The starting design is an antibody Fv that sits on a largely helical, strongly acidic face of an enamine/imine deaminase from Halobacteria. The structures and the effect of each mutation all come from computational prediction, not from measurement.

Target sequence: MEPVTTDDAPSFTDLYSLPIGQGMIHGETLHAVQLAGDPETGEIVGDTMSEQTEQTLDNIEATLEAGGSSFDDVIKVTVYVTDLDSFDAFNDVYEQYVSEPYPVRCVVEVSNLAATAMVEVAVEAAV

Starting Fv: VH: EVQLVQSGAEVKKPGSSVKVSCKASGGTFRKYYISWVRQAPGQGLEWMGVIDLLRDITNYAQKFQGRVTITADESTSTAYMELSSLRSEDTAVYYCARRRRNRSESDSWGQGTLVTVSS VL: NFMLTQPHSVSESPGKTVTISCTRSSGSITDYYVQWYQQRPGSAPTTVIYENNKRPSGVPDRFSGSIDSSSNSASLTISGLKTEDEADYYCQSLGSSLLAWVFGGGTKLTVL

A model of the two together, with the target as the first chain:
Amino acid sequence: MEPVTTDDAPSFTDLYSLPIGQGMIHGETLHAVQLAGDPETGEIVGDTMSEQTEQTLDNIEATLEAGGSSFDDVIKVTVYVTDLDSFDAFNDVYEQYVSEPYPVRCVVEVSNLAATAMVEVAVEAAV
Amino acid sequence: EVQLVQSGAEVKKPGSSVKVSCKASGGTFRKYYISWVRQAPGQGLEWMGVIDLLRDITNYAQKFQGRVTITADESTSTAYMELSSLRSEDTAVYYCARRRRNRSESDSWGQGTLVTVSS
Amino acid sequence: NFMLTQPHSVSESPGKTVTISCTRSSGSITDYYVQWYQQRPGSAPTTVIYENNKRPSGVPDRFSGSIDSSSNSASLTISGLKTEDEADYYCQSLGSSLLAWVFGGGTKLTVL
């Protein structure tokens, strides 16, 4: 297994000594999970779904690029939100990052995410 | 400290094109969006389009699709808006405005560029 | 897409309080940040509120912004009204599709 790291996304290990990696390559797949953390401080950026989604997807994109991949190589997206009523705002931002053929996707409402996060996204990408 | 300085006023004939520049200072150029907004005499603000400087993606208002081109040059920290096939209805003040990606920061506006389209 | 609707004009006396509304026609006002711009005649717009309720440096604290989810609207409130506040005011928010900016039609504030 090969860890993927970048200064262009938050590192909770480096910032807070938490046992949380940025990205991991196993075989031909890069796994990355991000929320709307500021790359320098780890604090959640924004208090609207649109702003948090932008930061989250920018963090994922930086992690993908550091692992030699891109959104064009993403095969599966899992989306956790605290309020499905904001899904259209998530999708408005999300469509700027993906293109055909689209990755498979699921969206799940959860009762809470860390800190003030409204969204968290996990991706699996080919490398 | 953030400043957007636009090119000077222009007088154009119908059917021609105009290219307005917007030089940005302060901050890292690629970490911003730059929008172009116009205002015809006595009218409200009208969004024309945006460039995402980080991802090199442009988006244009449907009204201007096919006539507007927004570009940028990172080496000079300058964005450009070109509007083609000019008509008298395009007489307006053209503004650039800058929004920071992923950081709480107020928008900033250029001083405006008057473009007059007349025979 | 959607519209942001503002009253065409408002007026109030010096020292009083005025509120300018900005109603979003579709999508939730709480999902996208709202900005407010002040424009005096012959001048470029300047930001008086960003990110719903934040003031840029140099903007007096008598300017405030708020969001009301029940009416799907934003509001700019100016207290202690001064004659120099006489201007046009525009709200702005993000739309669907490609980070489009949408402006309200503008509100002329007259200070009598």

Antibody residues are marked HC (heavy chain) or LC (light chain), unmarked residues are the target's, and numbering runs sequentially along each chain. HC Y33, HC R55, HC R101 and HC N102 line up against the helix bearing E54, Q55, D58 and E61, with the arginines also reaching Y97. Beside them, CDR-L1 lays LC D31, LC Y32 and LC Y33 across D47, T48, S50 and E51 on one side and S86, A89 and D92 on the other.

The first mutant is HC R55K + LC D31Y. HC R55, in CDR-H2, forms a salt bridge with E61, hydrogen bonds to the Q96 backbone and rests on Y97, while LC D31 holds S50 through its backbone, bonds to S86 and touches A89. The pair is predicted to weaken binding severely. No reliable pose emerges, and this mutant alone cannot apportion the damage.

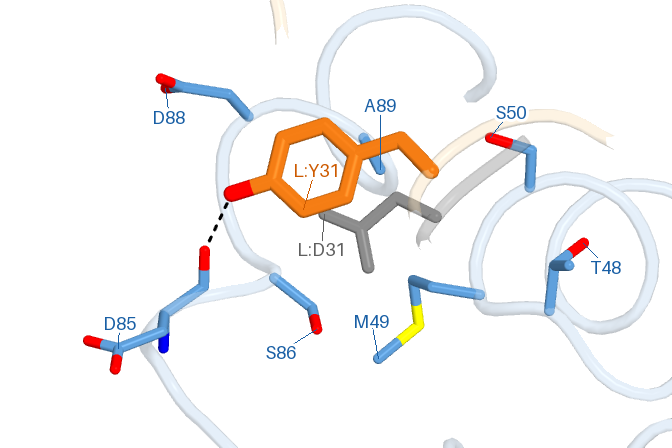
LC D31Y near target S50, S86 and A89, with the old side chain gray, the new one orange and target residues blue. Only one of the repeated predictions is pictured each time, with dashes for its possible hydrogen bonds; the description keeps to bonds found in a majority of the models.

HC N102Y changes a CDR-H3 asparagine that lies against Q55 and hydrogen bonds to D58. Predicted affinity is far lower than for the starting design. The Fv cannot be placed with confidence, but a rigid aromatic ring plausibly fits poorly in this polar spot.

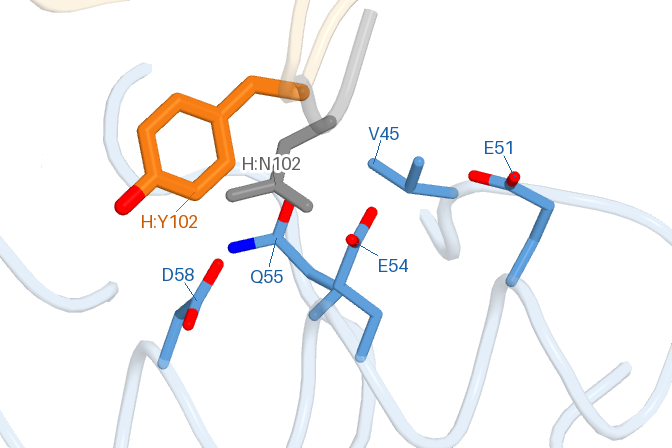
HC N102Y beside target E54, Q55 and D58.

In HC R55F + HC R103M, two arginines become hydrophobic: the partner of E61, and a CDR-H3 residue that only grazes E40 and V45. This mutant badly underperforms the start in silico, and its pose is uncertain. Removing positive charge opposite an acidic surface is a likely cause, though the two effects are not separated.

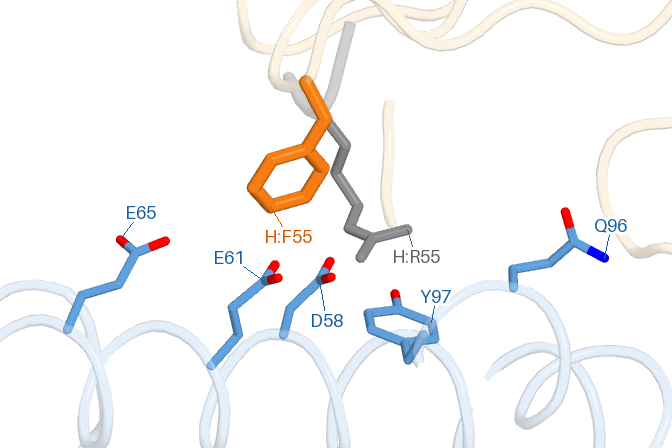
HC R55F, laid onto the earlier design's pose, near target E61, Q96 and Y97.

HC R55K by itself keeps the charge at the position contacting E61, Q96 and Y97. It is expected to be a much weaker binder, with no convincing docked arrangement, so this mutation could account for the first result. Charge is apparently insufficient: lysine lacks the flat guanidinium group that lets arginine share hydrogen bonds among partners while lying against a ring.

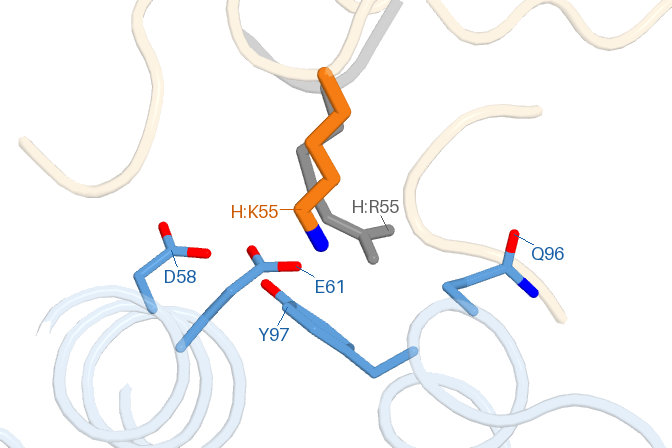
HC R55K with target D58, E61, Q96 and Y97.

LC D31N swaps a carboxylate for an amide where CDR-L1 meets S50, S86 and A89. The change is predicted to diminish binding, and the start remains the current lead. Asparagine could in principle keep the backbone bonds, which hints that the carboxylate itself matters, perhaps as an acceptor for S86, but there is no trustworthy pose to check.

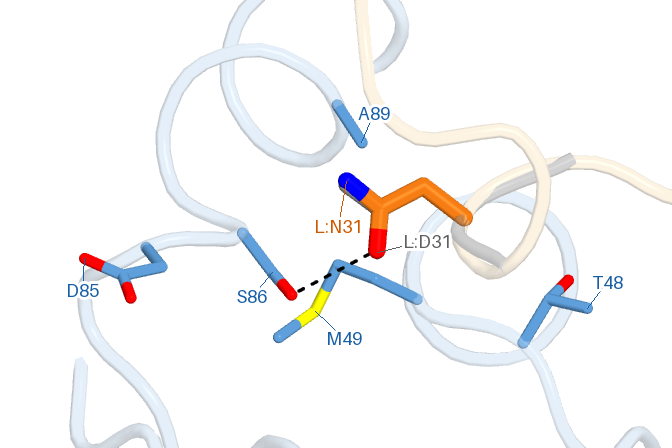
LC D31N near target D85, S86 and A89.

One residue along, LC T30R replaces a threonine that merely brushes T48. The mutant outperforms the start in silico and becomes the current lead. The arginine forms a salt bridge with D83 in a target loop, so the gain probably comes from a long cation reaching a carboxylate that threonine could not.

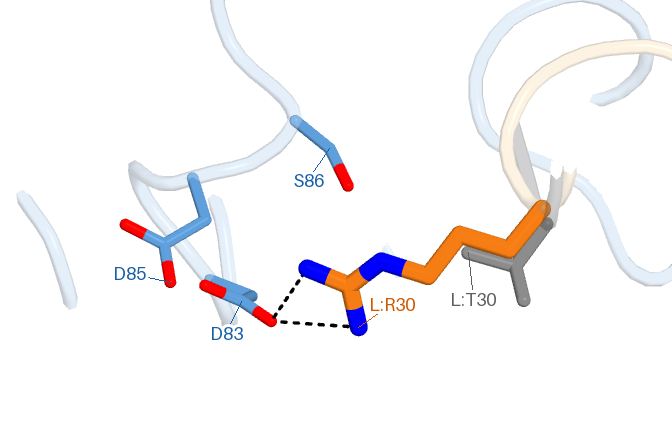
LC T30R with target D83, D85 and S86.

On that background, HC N102V + HC R103N alters the asparagine on Q55 and D58 together with its neighbor, which in the current lead forms a salt bridge with E40. Predicted affinity is much lower, and the binding mode is unresolved. Valine's side chain cannot hydrogen bond and asparagine carries no charge; either loss, or both, could be responsible.

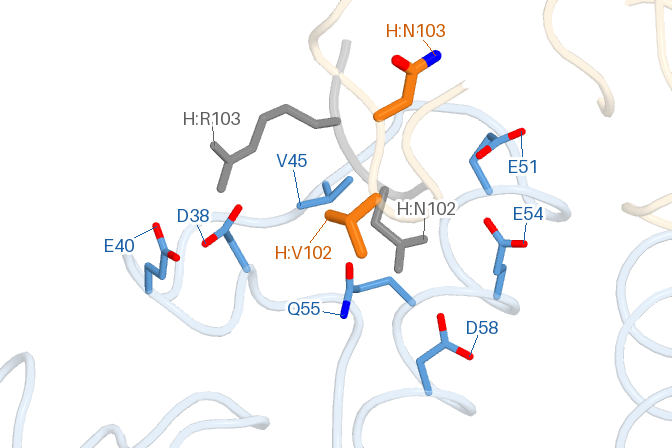
HC N102V + HC R103N near target E40, Q55 and D58.

HC R55V puts a short, branched side chain in place of the arginine spanning E61, Q96 and Y97. It is predicted to weaken binding sharply, leaving no dependable pose. Valine has neither the reach nor the polar groups, consistent with a specific need for arginine.

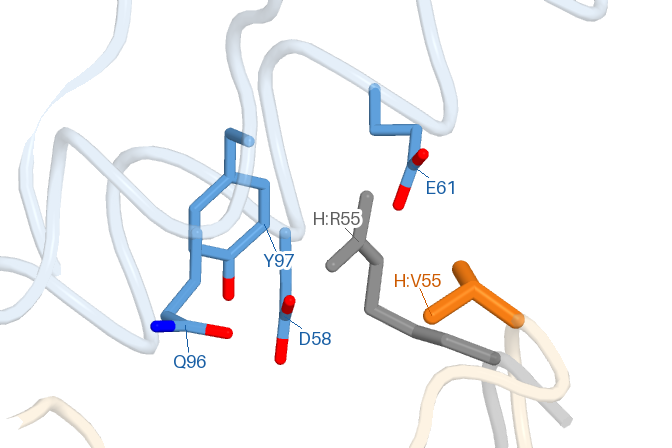
HC R55V alongside target E61, Q96 and Y97.

In CDR-L3, LC S97G removes a serine side chain at a position making only glancing contact with D92 and Q96. This is predicted to boost binding greatly, and it joins LC T30R in the current lead. The glycine backbone hydrogen bonds to D92, and neighboring LC L98 settles onto S50 and E51. Glycine's small size and conformational freedom probably let the loop seat more closely.

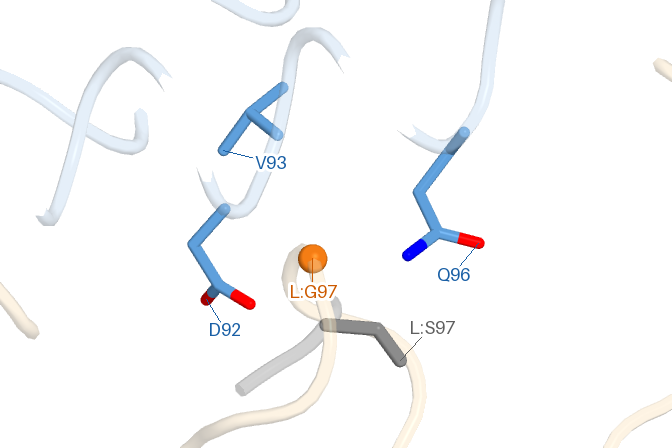
LC S97G next to target D92, V93 and Q96.

HC Y33L + HC R101Q changes two residues that converge on E54. The CDR-H1 tyrosine touches it and hydrogen bonds to it, while the CDR-H3 arginine now forms salt bridges with both E54 and D58 and bonds to Y97. The double mutant is expected to be a far weaker binder than the current lead. Its placement is unreliable, but the likely cost is the polar network around these carboxylates, with each mutation's share unknown.

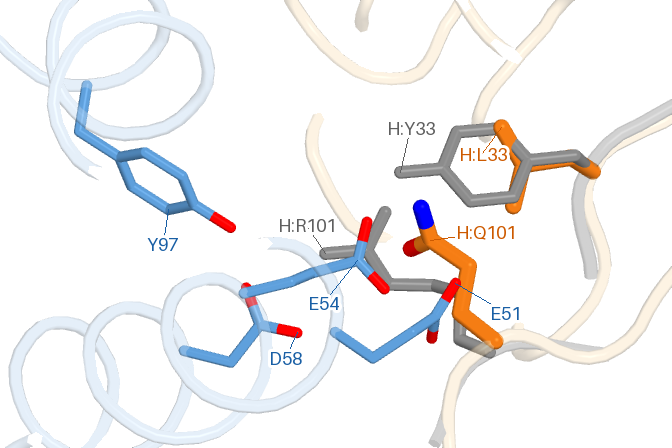
HC Y33L + HC R101Q, laid onto the earlier design's pose, with target E54, D58 and Y97.

LC W101M exchanges a CDR-L3 tryptophan that has no persistent contact with the target. Predicted affinity is essentially unchanged, so the current lead stands. Methionine does not engage the target either, and a salt bridge between HC R99 and E51 disappears at no evident net cost.

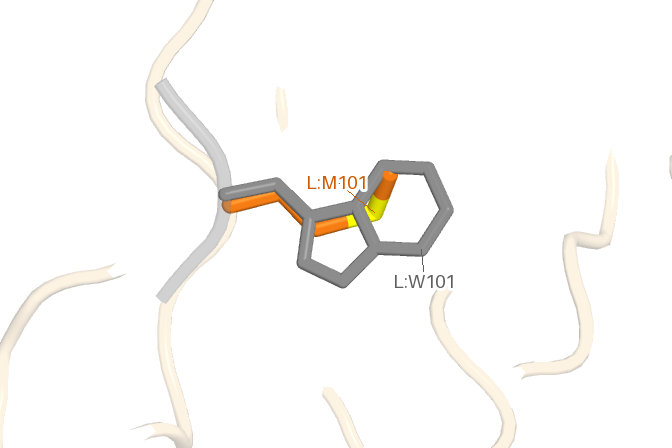
LC W101M, with no target residue close enough to be drawn.

LC L94F + LC W101M combines that same substitution with a change to a CDR-L3 leucine that just skims E51. Together they are predicted to strengthen binding, and both enter the current lead. Neither new side chain holds the target steadily, but LC L99 now leans on Q96, while the HC R99 bridge to E51 is again lost. Since LC W101M alone was neutral, the phenylalanine seems to make the difference, possibly in concert with the methionine, by reshaping the loop from within.

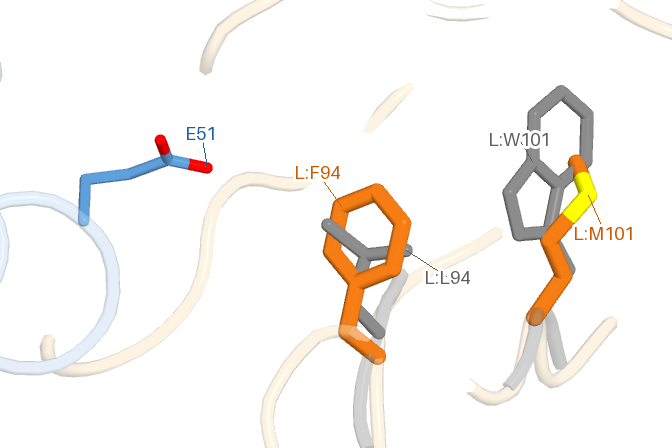
LC L94F + LC W101M with target E51.

LC G97M adds a long, nonpolar side chain to the residue whose backbone bonds to D92. In silico, it underperforms the current lead by a wide margin. The D92 bond goes, LC L98 leaves S50 and E51, and LC R30 loses a hydrogen bond to S86; a new contact between HC N102 and E54 does not compensate. A side chain here appears to unseat CDR-L3.

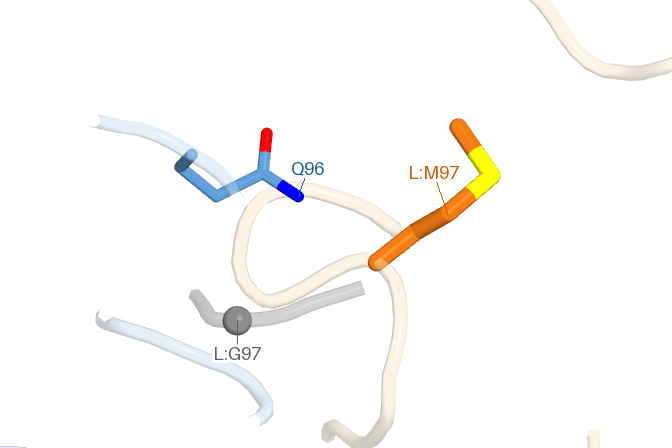
LC G97M near target Q96, with the old binder laid onto the new pose.

HC N102R lengthens a residue that, in the current lead, simply rests against Q55. The mutant is expected to bind about equally well and is not carried forward. Arginine keeps Q55, touches P39 and forms a salt bridge with D38, while HC R101 picks up one with E54. The added contacts do not explain the flat result, though it suggests that tyrosine's problem here was shape or chemistry more than size.

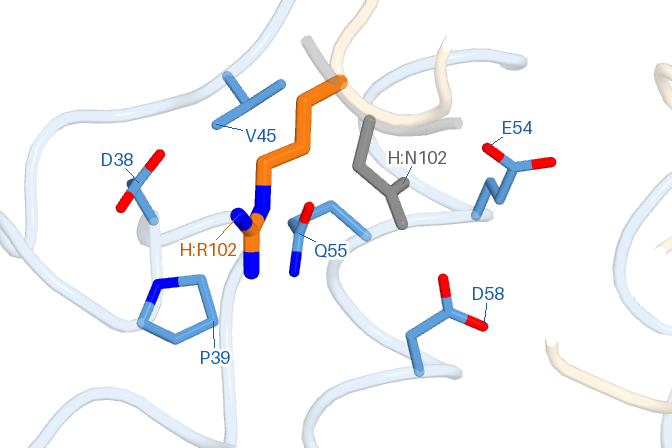
HC N102R among target D38, P39, Q55 and D58.

LC G97R introduces a positive charge at the glycine bonded to D92. Binding is predicted to diminish drastically. The arginine hardly reaches E95 and Q96, and although the LC S96 backbone takes over bonding to D92 and HC N102 meets E54, LC L98 again loses S50 and E51, and LC R30 loses S86. Methionine gave much the same pattern, which points to loop geometry outweighing charge.

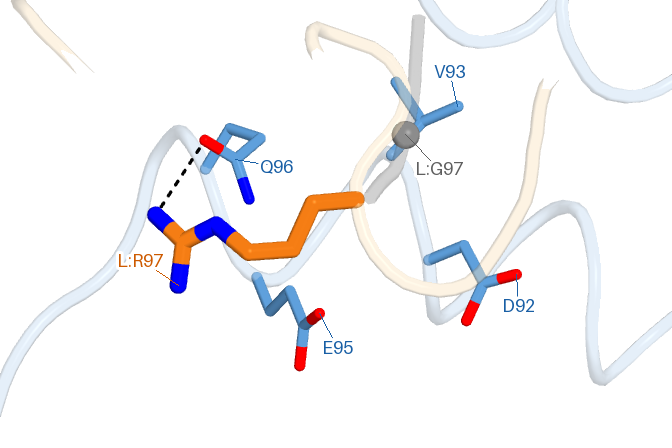
LC G97R with target D92, E95 and Q96.

HC R55T + LC Y32V shortens both the arginine on E61, Q96 and Y97 and the CDR-L1 tyrosine that lies over S50 and A89 and hydrogen bonds to D92. Predicted affinity falls far below that of the current lead, with no well-defined complex. The other HC R55 replacements suggest that threonine could suffice to cause this, so the tyrosine's importance stays open.

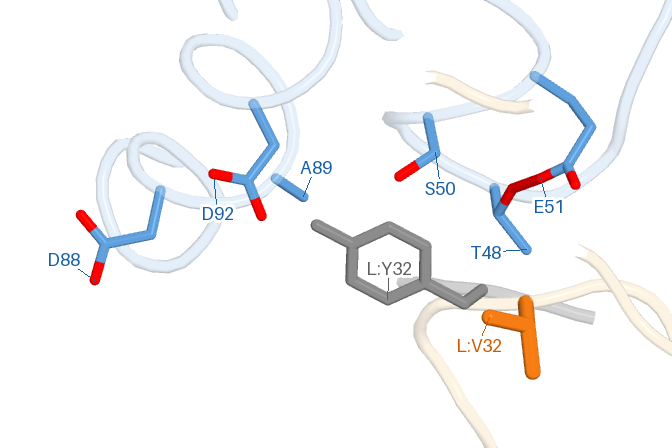
LC Y32V near target S50, A89 and D92.

LC L98H makes a polar residue of the leucine nestled against S50, E51 and E54. It is expected to be a weaker binder, and the leucine stays. Histidine still contacts S50 and E51 and adds hydrogen bonds to E51 and E54, but these may not repay the cost of stripping water from the polar groups or of losing leucine's fit.

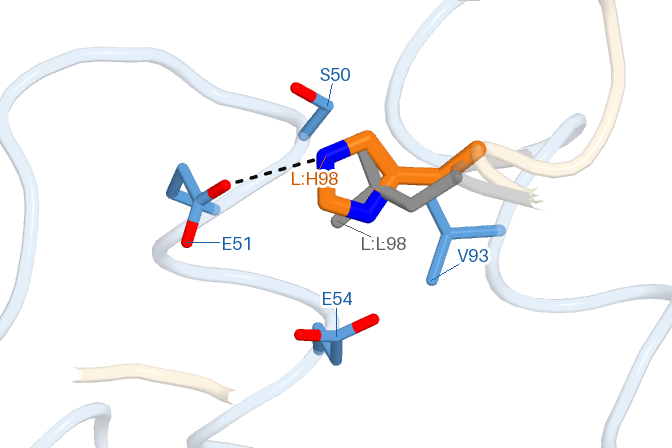
LC L98H against target S50, E51 and E54.

The best-ranked design of the series is LC T30R + LC L94F + LC S97G + LC W101M, with the heavy chain unchanged. Its interface is confidently modelled, and its predicted affinity is far higher than that of the start.

Final Fv: VH: EVQLVQSGAEVKKPGSSVKVSCKASGGTFRKYYISWVRQAPGQGLEWMGVIDLLRDITNYAQKFQGRVTITADESTSTAYMELSSLRSEDTAVYYCARRRRNRSESDSWGQGTLVTVSS VL: NFMLTQPHSVSESPGKTVTISCTRSSGSIRDYYVQWYQQRPGSAPTTVIYENNKRPSGVPDRFSGSIDSSSNSASLTISGLKTEDEADYYCQSFGSGLLAMVFGGGTKLTVL

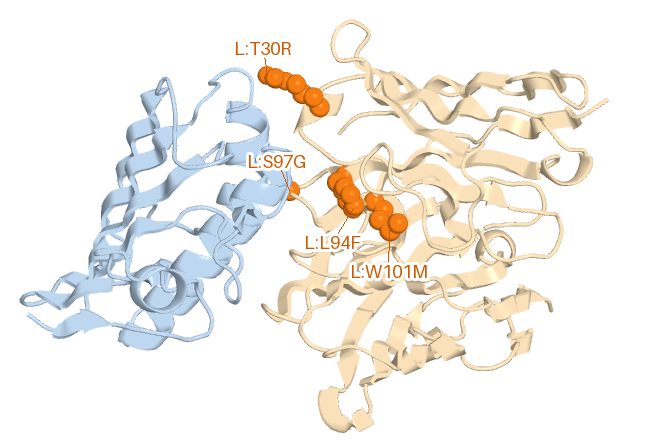
The whole final complex, with the target pale blue, the binder pale orange and side chains that differ from the start as orange spheres.

Against this acidic target, the predictions favor precisely placed arginines over positive charge in general. HC R55 on E61, Q96 and Y97 is the clearest case, since even lysine cannot stand in for it, and LC R30 adds a useful link to D83. They also favor keeping HC Y33 and HC R101 around E54 and D58, HC R103 by E40 and LC Y32 by D92, although these were changed only in pairs. LC Y33 contacts the D47 loop but is untested. LC position 31 prefers aspartate to asparagine, and HC position 102 accepts a polar asparagine or arginine but not tyrosine.

In CDR-L3, the predictions favor close fit: glycine at LC 97 to bring the backbone to D92, leucine at LC 98 against S50, E51 and E54, and phenylalanine at LC 94 with methionine at LC 101, apparently as indirect support. The changes to avoid are replacing HC R55, putting a side chain on LC 97, and trading the nonpolar fit of LC L98 for histidine's extra hydrogen bonds.